# Reading a minibinder interface on a glycyltransferase

The target is a (2E)-enoyl-[ACP] glycyltransferase from an unclassified Candidatus Kentron, possibly just one domain of it.

Target sequence: MSMQNTQQNTNTPSPSSPPPRIHKGVKIDDSILERTLIPYKRKKTIYLKEAYAEYVINDPDSEPENTARYSVKGSFSIPESCYIDDTGHFNAVEFNICYNQLMYISFAYTIDKGLISAFDLSLEEYYHKQLSNVYITHLESHYKHVINPRNFHGVFKINKAKKRQGLIMVDTDIEFSDDGNGLAYGNVGVVIV

Starting 63-residue binder: SSSFFGKFGEPSREIAMKLLKALLKVAEEKSSDDGSSDDDDTFDSEEVEILMVLAAQLFANIQ

Predicted structure:
């Protein structure tokens, strides 16, 4: 609480209290979506339709650059299962597919905008690595309430990212929900080699 | 047949070797730790273990 009593002077005239936090949503360019999701196009499994980065403005610049100060929200529609006759609900396979699509977009956006120092590579280099060099090392998922697979959204966060010796390790959170009470969430560890 | 090897075999070997080389350098960093100011950016022991398991899995797939 007494954390700066007052040393919040970043870019604001000397107010007696810190400025309020503001969330600003920015649509992620369709060109990023298109390029990133090309591998799903022939298989007709592009479920992520649109994505937005939601920024928290007025954060101190002193926060570590390796921690994202934004989340990525995606809107999804799964018209039918890609591997089995339709079960009528969002299942663990769809969770993994949709997580991967939102993760790939979030990494591409992070790199394109230079938002996290651990992602110290060019966007072109990332696209060379996206399929063969990105590994999920841990995946935990929970399915609390059935999600409408025809219309739902996901929120993706990078909790922490580290780079050493050309390896990037990323800790991420994901939450999927619909307009009802549908809810699934998880924590996923990722390594980019 | 032989047209497949480029997508499954060669990238996996290259990635596995890159990972191993990086892990050796990370281990070198930990053994020479003198309390430098960058300790927060190093991989901790759990993270190194995760990377070692990944490397072992990739090598097991190479033959």
């Amino acid at each position: 609480m007494s954390m700066q009593n007052t040393q919040q002077n970043t870019n604001t005239p000397s107010p007696s209290s810190p400025p309020p936090r503001i969330h600003k949503g920015v649509k992620i360019d369709d060109s990023i979506l298109e390029r990133t999701l090309i591998p799903y196009k022939r298989k007709k499994t592009i479920y992520l339709k649109e994505a937005y980065a939601e920024y928290v403005i007025n954060d101190p610049d002193s926060e570590p650059e390796n921690t994202a100060r934004y989340s990525v929200k995606g809107s999804f529609s799964i018209p039918e299962s890609c591997y089995i006759d339709d079960t009528g609900h969002f299942n663990a396979v769809e969770f993994n597919i949709c997580y991967n699509q939102l993760m790939y977009i979030s990494f591409a956006y992070t790199i394109d905008k230079g938002l996290i120092s651990a992602f110290d590579l060019s966007l072109e280099e990332y696209y060379h690595k996206q399929l063969s060099n990105v590994y999920i090392t841990h995946l935990e998922s929970h399915y609390k309430h059935v999600i409408n697979p025809r219309n739902f959204h996901g929120v993706f966060k990078i909790n922490k990212a580290k780079k050493r010796q050309g390896l990037i390790m990323v800790d991420t959170d994901i939450e999927f929900s619909d307009d009802g009470n549908g809810l699934a969430y998880g924590n996923v560890g990722v390594v980019i080699v | 047949s032989s047209s497949f090897f480029g997508k499954f075999g060669e990238p996996s070997r290259e990635i596995a070797m890159k990972l191993l080389k990086a892990l050796l350098k990370v281990a070198e960093e930990k053994s020479s730790d003198d309390g430098s100011s960058d300790d927060d950016d190093t991989f901790d022991s759990e993270e190194v273990e995760i990377l070692m398991v990944l490397a072992a899995q990739l090598f097991a797939n190479i033959q």

The target's site combines hydrophobic strand residues (Y135, L167, M169, V191) with polar and basic neighbors, including S132, N133 and K162 through Q165. All structures and binding effects here come from computation, not measurement.

Each mutant is compared with the incumbent, the best design so far. Replacements are always in the binder, and the residues they touch belong to the target.

## 1. Positions 41 and 51

What happens to predicted affinity with D to G at position 41 and L to Y at position 51? Loop residue D41 grazes R164, while L51, in helix 3, rests against L167, M169 and V191.

Result: It falls. The complex cannot be modelled reliably. Tyrosine may be too bulky and polar for this patch, though glycine could also loosen the loop.

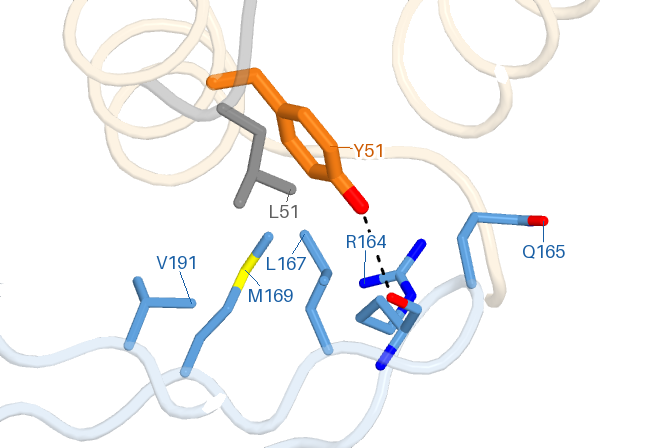
L to Y at position 51 near L167, M169 and V191, with the old side chain gray, the new one orange and target residues blue. The close-ups each come from a single predicted structure, whose polar contacts are dashed; the text counts only contacts that most of the models share.

## 2. Positions 15 and 47

If I to V at position 15 and E to K at position 47 were the only differences, would predicted binding remain the same? I15, in helix 2, contacts S132, N133, Y135 and V193. E47, in helix 3, touches M169 and forms a salt bridge with K162.

Result: No, it would decrease. No dependable pose emerges. Lysine probably turns attraction to K162 into repulsion, and valine offers less packing surface.

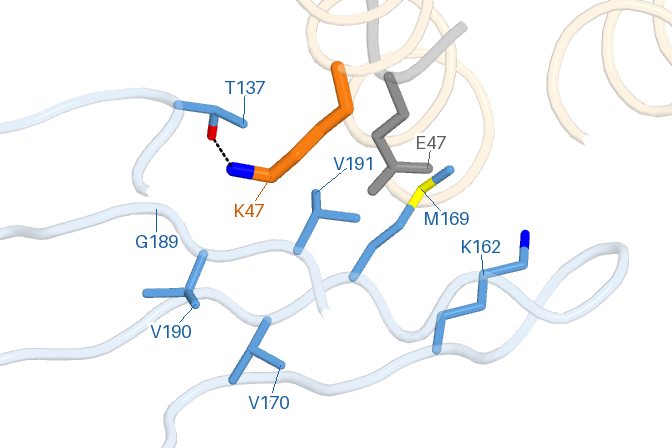
E to K at position 47, near T137, K162 and M169.

## 3. Positions 26 and 43

Is predicted binding lost with V to N at position 26 and F to Y at position 43? V26, in helix 2, brushes Q165. Loop residue F43 lies against K162, R164, L167 and M169.

Result: No, it is roughly preserved, and the incumbent stays. N26 makes no lasting contact. Y43 hydrogen-bonds to the R164 backbone and touches Q165, but leaves K162 and L167. Binder L19 gains contact with V193, and the binder's D40 backbone bonds to R164. Gains and losses may cancel.

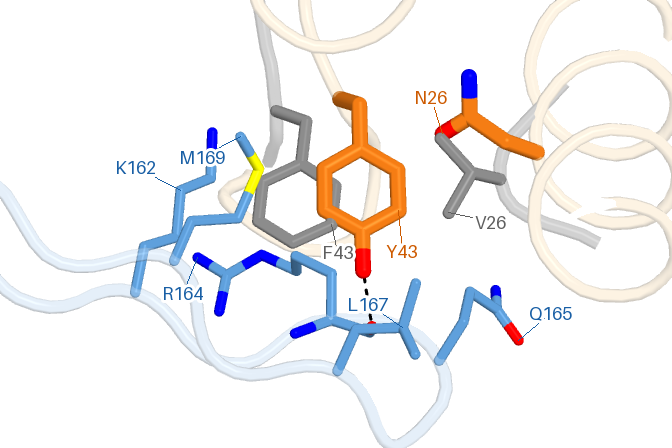
F to Y at position 43 and V to N at position 26, with K162, R164, Q165 and L167.

## 4. Positions 41, 43 and 44

Is a mutant with D to Y at position 41, F to Y at position 43 and D to F at position 44 predicted to bind more tightly than the incumbent? Flanking the well-packed F43, D41 skims R164 and D44 skims K162.

Result: No, less tightly. Its placement is uncertain. Y43 is tolerated in mutant 3, so suspicion falls on trading two acids for bulky rings beside a basic surface.

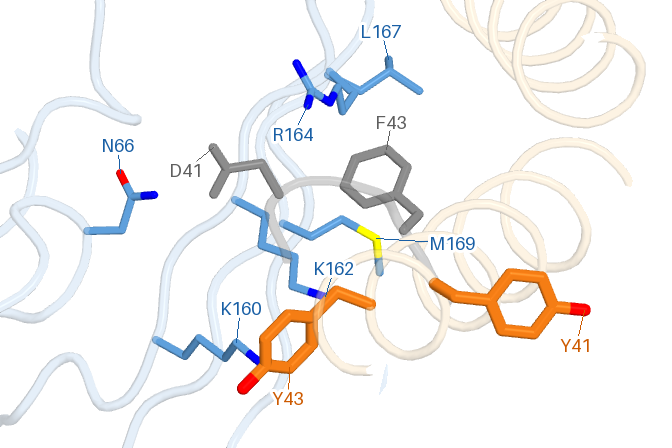
F to Y at position 43 and D to Y at position 41, laid onto the earlier design's pose near N66, K162 and R164.

## 5. Positions 43 and 44

What happens to computed affinity with F to M at position 43 and D to P at position 44? F43 spans K162, R164, L167 and M169, whereas D44 only just reaches K162.

Result: It falls, and no clear binding mode appears. Methionine lacks the ring's flat face, and proline removes a charge while constraining the backbone. Either could be responsible.

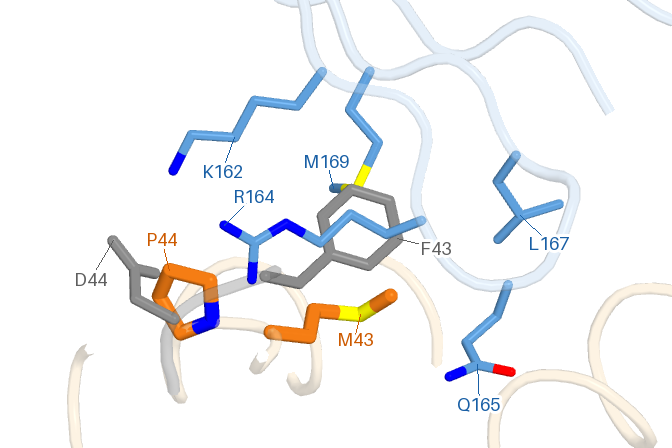
F to M at position 43 and D to P at position 44, near K162, R164 and M169.

## 6. Positions 25, 41 and 54

Would predicted binding remain the same with K to E at position 25, D to T at position 41 and L to A at position 54? K25 leans on Q165, D41 grazes R164, and L54, in helix 3, covers Y135 and V191.

Result: No, it would decrease. The model cannot place this mutant with assurance. Alanine plausibly leaves a hydrophobic gap, although the other replacements may contribute.

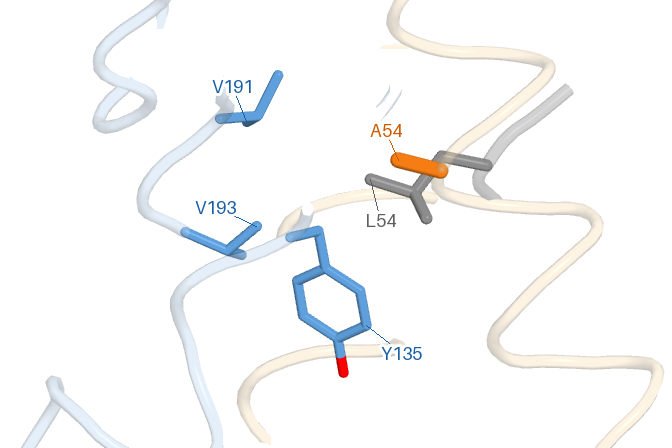
L to A at position 54, near Y135, V191 and V193.

## 7. Positions 18 and 51

Is predicted binding lost with K to G at position 18 and L to V at position 51? K18 touches V193 and hydrogen-bonds to its backbone, but sits near the like-charged K129. L51 meets L167, M169 and V191.

Result: Yes, it declines, leaving the pose unresolved. Glycine may weaken helix 2, and valine may fall short of leucine's partners.

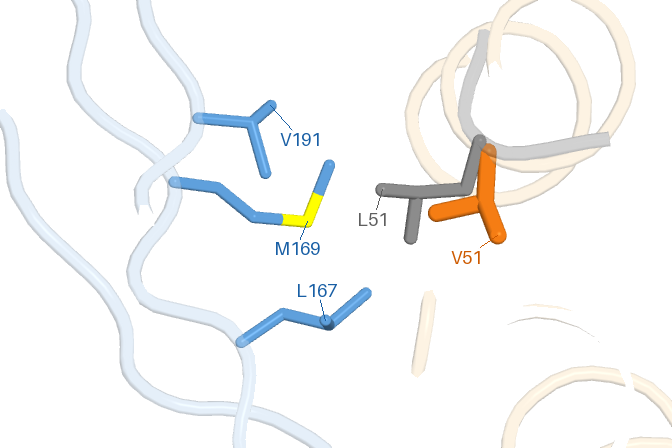
L to V at position 51, with L167, M169 and V191.

## 8. Positions 12 and 41

Is a mutant with S to L at position 12 and D to N at position 41 predicted to bind more tightly? S12, in helix 2, has no regular partner, and D41 lightly touches R164.

Result: Yes, far more tightly, and it becomes the incumbent. L12 brushes Y135, and N41 brushes K162, K163 and R164. Binder E10 gains hydrogen bonds to S132 and N133, while binder K18 loses its bond to V193. The replacements' own contacts are slight, so the benefit may be indirect.

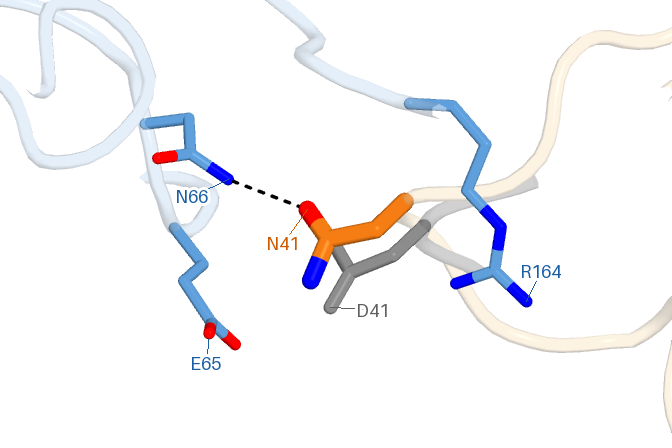
D to N at position 41, near E65, N66 and R164.

## 9. Positions 40 and 43

What happens to predicted affinity with D to E at position 40 and F to Y at position 43? D40 grazes K162, and F43 lies on K162, R164, L167 and M169.

Result: It falls sharply, with no trustworthy pose. Either the longer acid is disruptive or Y43 suits this incumbent less than the starting design. The contacts cannot settle which.

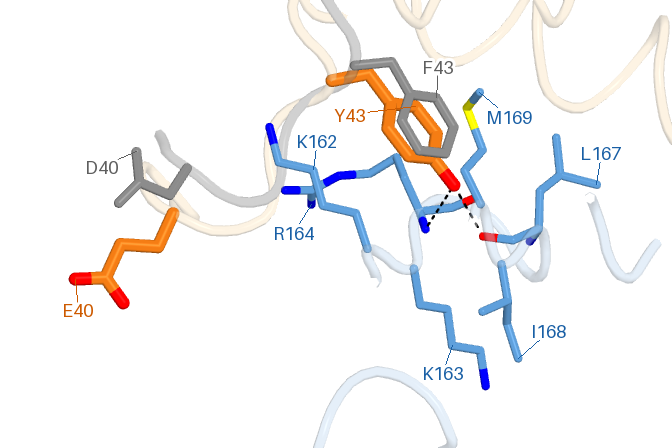
F to Y at position 43 and D to E at position 40, near K162, K163 and R164.

## 10. Positions 9, 12 and 47

Would computed binding remain the same with G to R at position 9, L to D at position 12 and E to S at position 47? G9 skims H128 and S132, L12 skims Y135, and E47 pairs with K162.

Result: No, it would decrease greatly. The docking is unreliable. As in mutant 2, losing the salt bridge is a candidate cause, but the two new charges could also interfere.

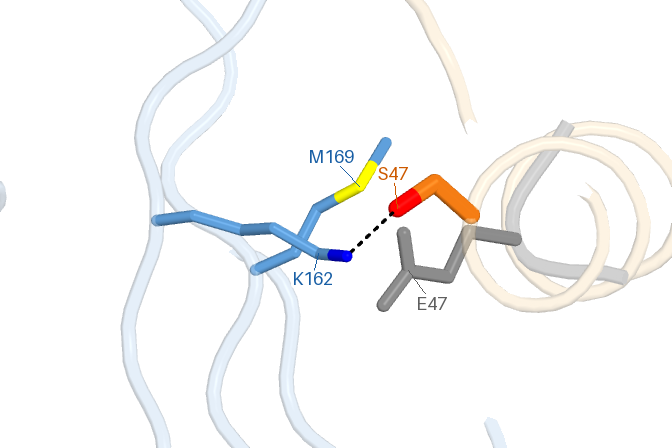
E to S at position 47, beside K162 and M169.

## 11. Positions 51 and 58

Is predicted binding lost with L to F at position 51 and L to M at position 58? L51 sits on L167, M169 and V191, and L58, farther along helix 3, on Y135.

Result: Yes, it declines steeply, and no arrangement is convincing. Both replacements remain hydrophobic, suggesting that shape matters on this surface too.

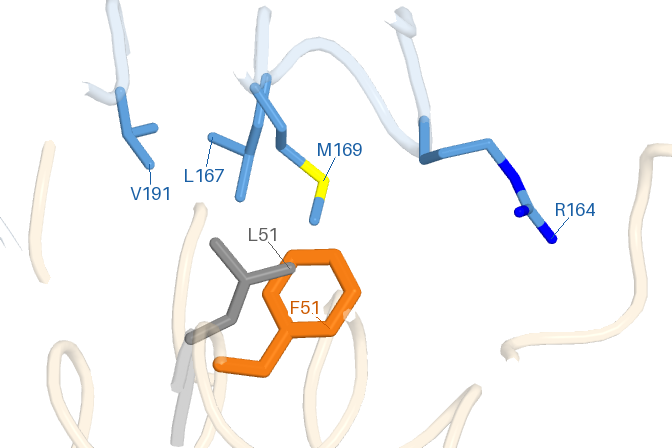
L to F at position 51, near L167, M169 and V191.

## 12. Positions 15 and 29

Is a mutant with I to V at position 15 and E to R at position 29 expected to bind more tightly? I15 contacts S132, N133, Y135 and V193. In the incumbent, E29 forms a salt bridge with R164 and a hydrogen bond with Q165.

Result: No, far less tightly. The pose is in doubt. Arginine would likely repel R164, perhaps compounding thinner packing by valine.

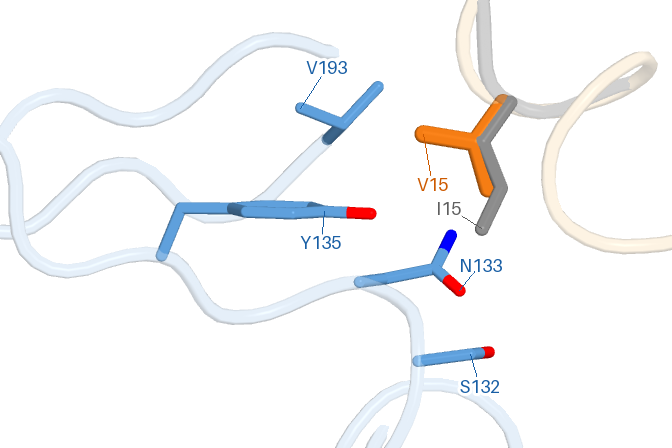
I to V at position 15, with S132, N133, Y135 and V193.

## 13. Positions 26 and 40

What happens to modelled affinity with V to I at position 26 and D to P at position 40? V26 now rests on Q165, and D40 grazes K162.

Result: It rises, and this mutant becomes the incumbent. Both positions keep the same partners, so contacts alone do not explain the gain. Isoleucine may fit more snugly, or proline may steady the loop.

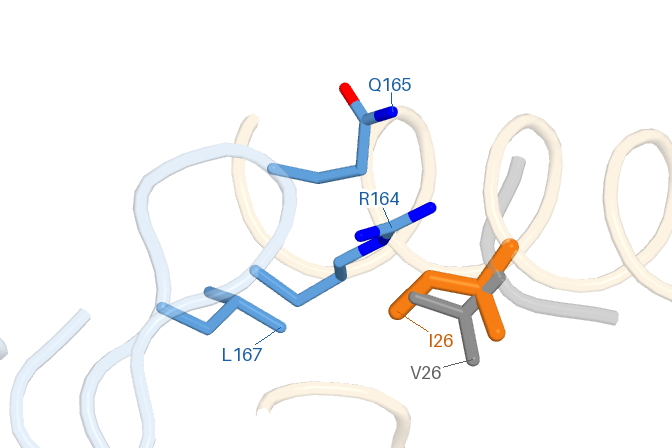
V to I at position 26, near R164, Q165 and L167.

## 14. Positions 15 and 22

Would predicted binding remain the same with I to V at position 15 and A to G at position 22? I15 meets S132, N133, Y135 and V193, while A22 nestles against Q165 and L167.

Result: No, it would decrease greatly, with no credible pose. Each replacement removes a carbon from helix 2's contact face, and glycine may also destabilize the helix. All three V15 mutants fare worse, though none tests it alone.

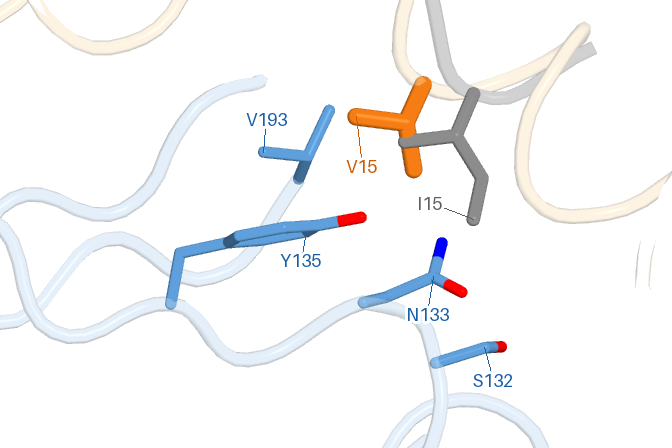
I to V at position 15, beside S132, N133, Y135 and V193.

## 15. Positions 10 and 51

Is predicted binding lost with E to R at position 10 and L to P at position 51? E10 hydrogen-bonds to N133 and, through its own backbone, to S132. L51 covers L167, M169 and V191.

Result: Yes, it declines severely. The binder finds no assured placement. Proline probably distorts helix 3, and arginine may disturb position 10's hydrogen bonds.

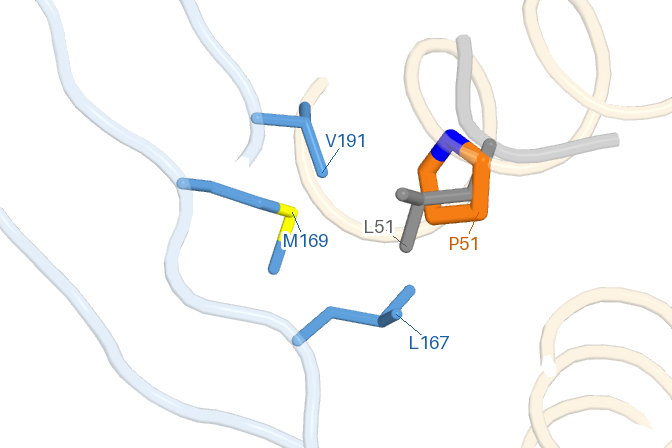
L to P at position 51, near L167, M169 and V191.

## 16. Positions 4, 35 and 42

Is a mutant with F to Q at position 4, G to V at position 35 and T to Y at position 42 predicted to bind more tightly? F4, in helix 1, and loop residue G35 lack stable target contacts. T42's backbone hydrogen-bonds to K162.

Result: Yes, more tightly, making it the incumbent. Q4 stays off the target, V35 brushes R164, and Y42 keeps the backbone bond. Binder I26 gains contact with R164, and binder N41 and F43 with K163, although F43 leaves L167. The loop may settle better, but no single replacement can be credited.

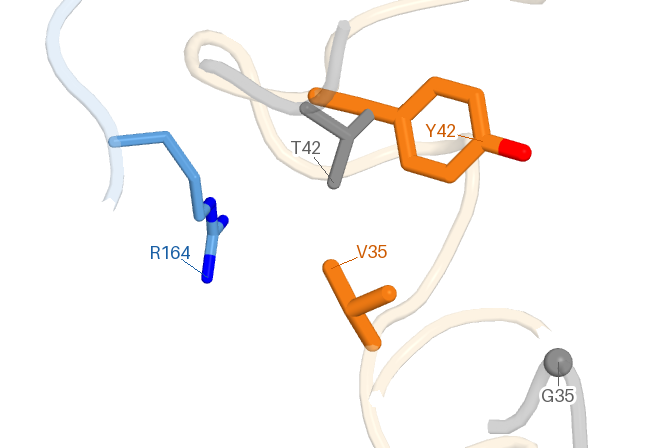
T to Y at position 42 and G to V at position 35, with R164.

## 17. Positions 37 and 59

What happens to predicted affinity with S to E at position 37 and F to L at position 59? Neither S37, in the loop, nor F59, in helix 3, consistently touches the target.

Result: It holds about steady, and the incumbent stays. The new residues also stay clear of the target, which probably explains the tolerance.

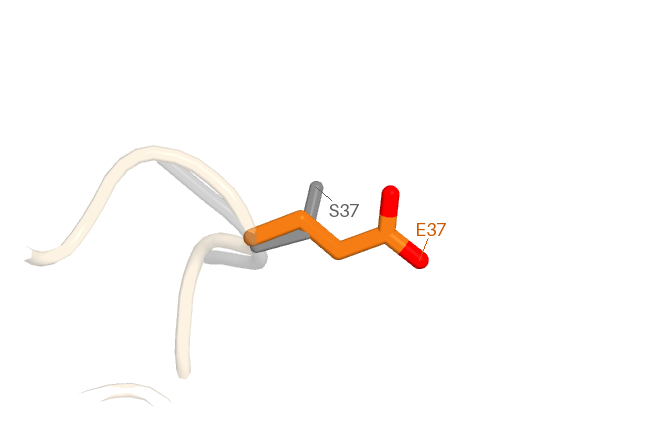
S to E at position 37, with no target residue close enough to draw.

## 18. Positions 10, 25 and 41

Would predicted binding remain the same with E to R at position 10, K to A at position 25 and N to D at position 41? E10 bonds to S132 and N133, and K25 touches Q165. N41 lies against K163 and hydrogen-bonds to its backbone and to N66.

Result: No, it would decrease greatly. A25 still touches Q165, but R10 loses its target contacts, and D41 keeps K163 while losing N66. The missing hydrogen bonds are the likeliest cause.

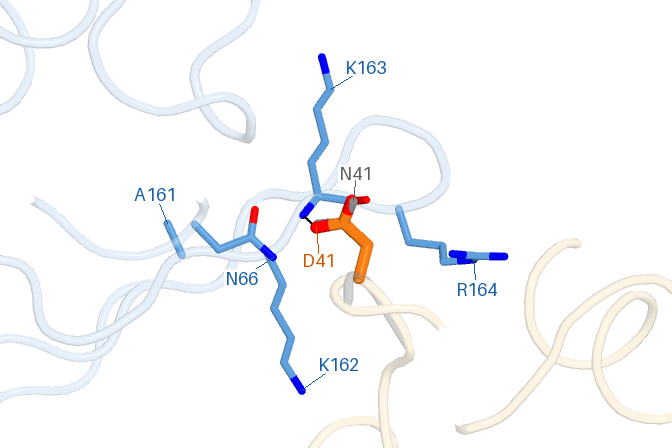
N to D at position 41, near N66, K163 and R164.

## The final design

Mutant 16 is the overall best, carrying the replacements from mutants 8, 13 and 16. It is predicted to bind far better than the starting design, and its interface is modelled with confidence.

Final sequence: SSSQFGKFGEPLREIAMKLLKALLKIAEEKSSDDVSSDDPNYFDSEEVEILMVLAAQLFANIQ

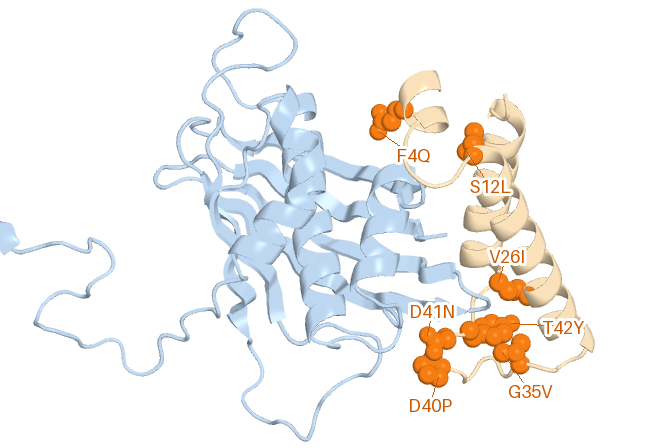
The final complex, with the target pale blue, the binder pale orange and side chains differing from the start as orange spheres.

## What this target wants

The predictions favor closely fitted aliphatic side chains on the target's strands. Binder I15 covers Y135 and V193, L19 and A22 meet L167, and I50, L51, L54 and L58 spread across Y135, T137, L167, M169 and V191. Every mutant altering L51 fares worse, whether the side chain grows or shrinks.

Around the target's basic stretch, they favor binder E47 opposite K162, E29 and D39 opposite R164, a ring at position 43, and isoleucine at 26 against R164 and Q165. Hydrogen bonds complete the edges: binder E10 to S132 and N133, N41 to N66 and K163, and the backbones of P40 and Y42 to N66 and K162, respectively.

Because replacements come in groups, individual preferences remain inferences. Still, the predictions argue against positive charge at binder positions 10, 29 and 47, smaller side chains at 15, 22 and 54, and glycine or proline within the contacting helices.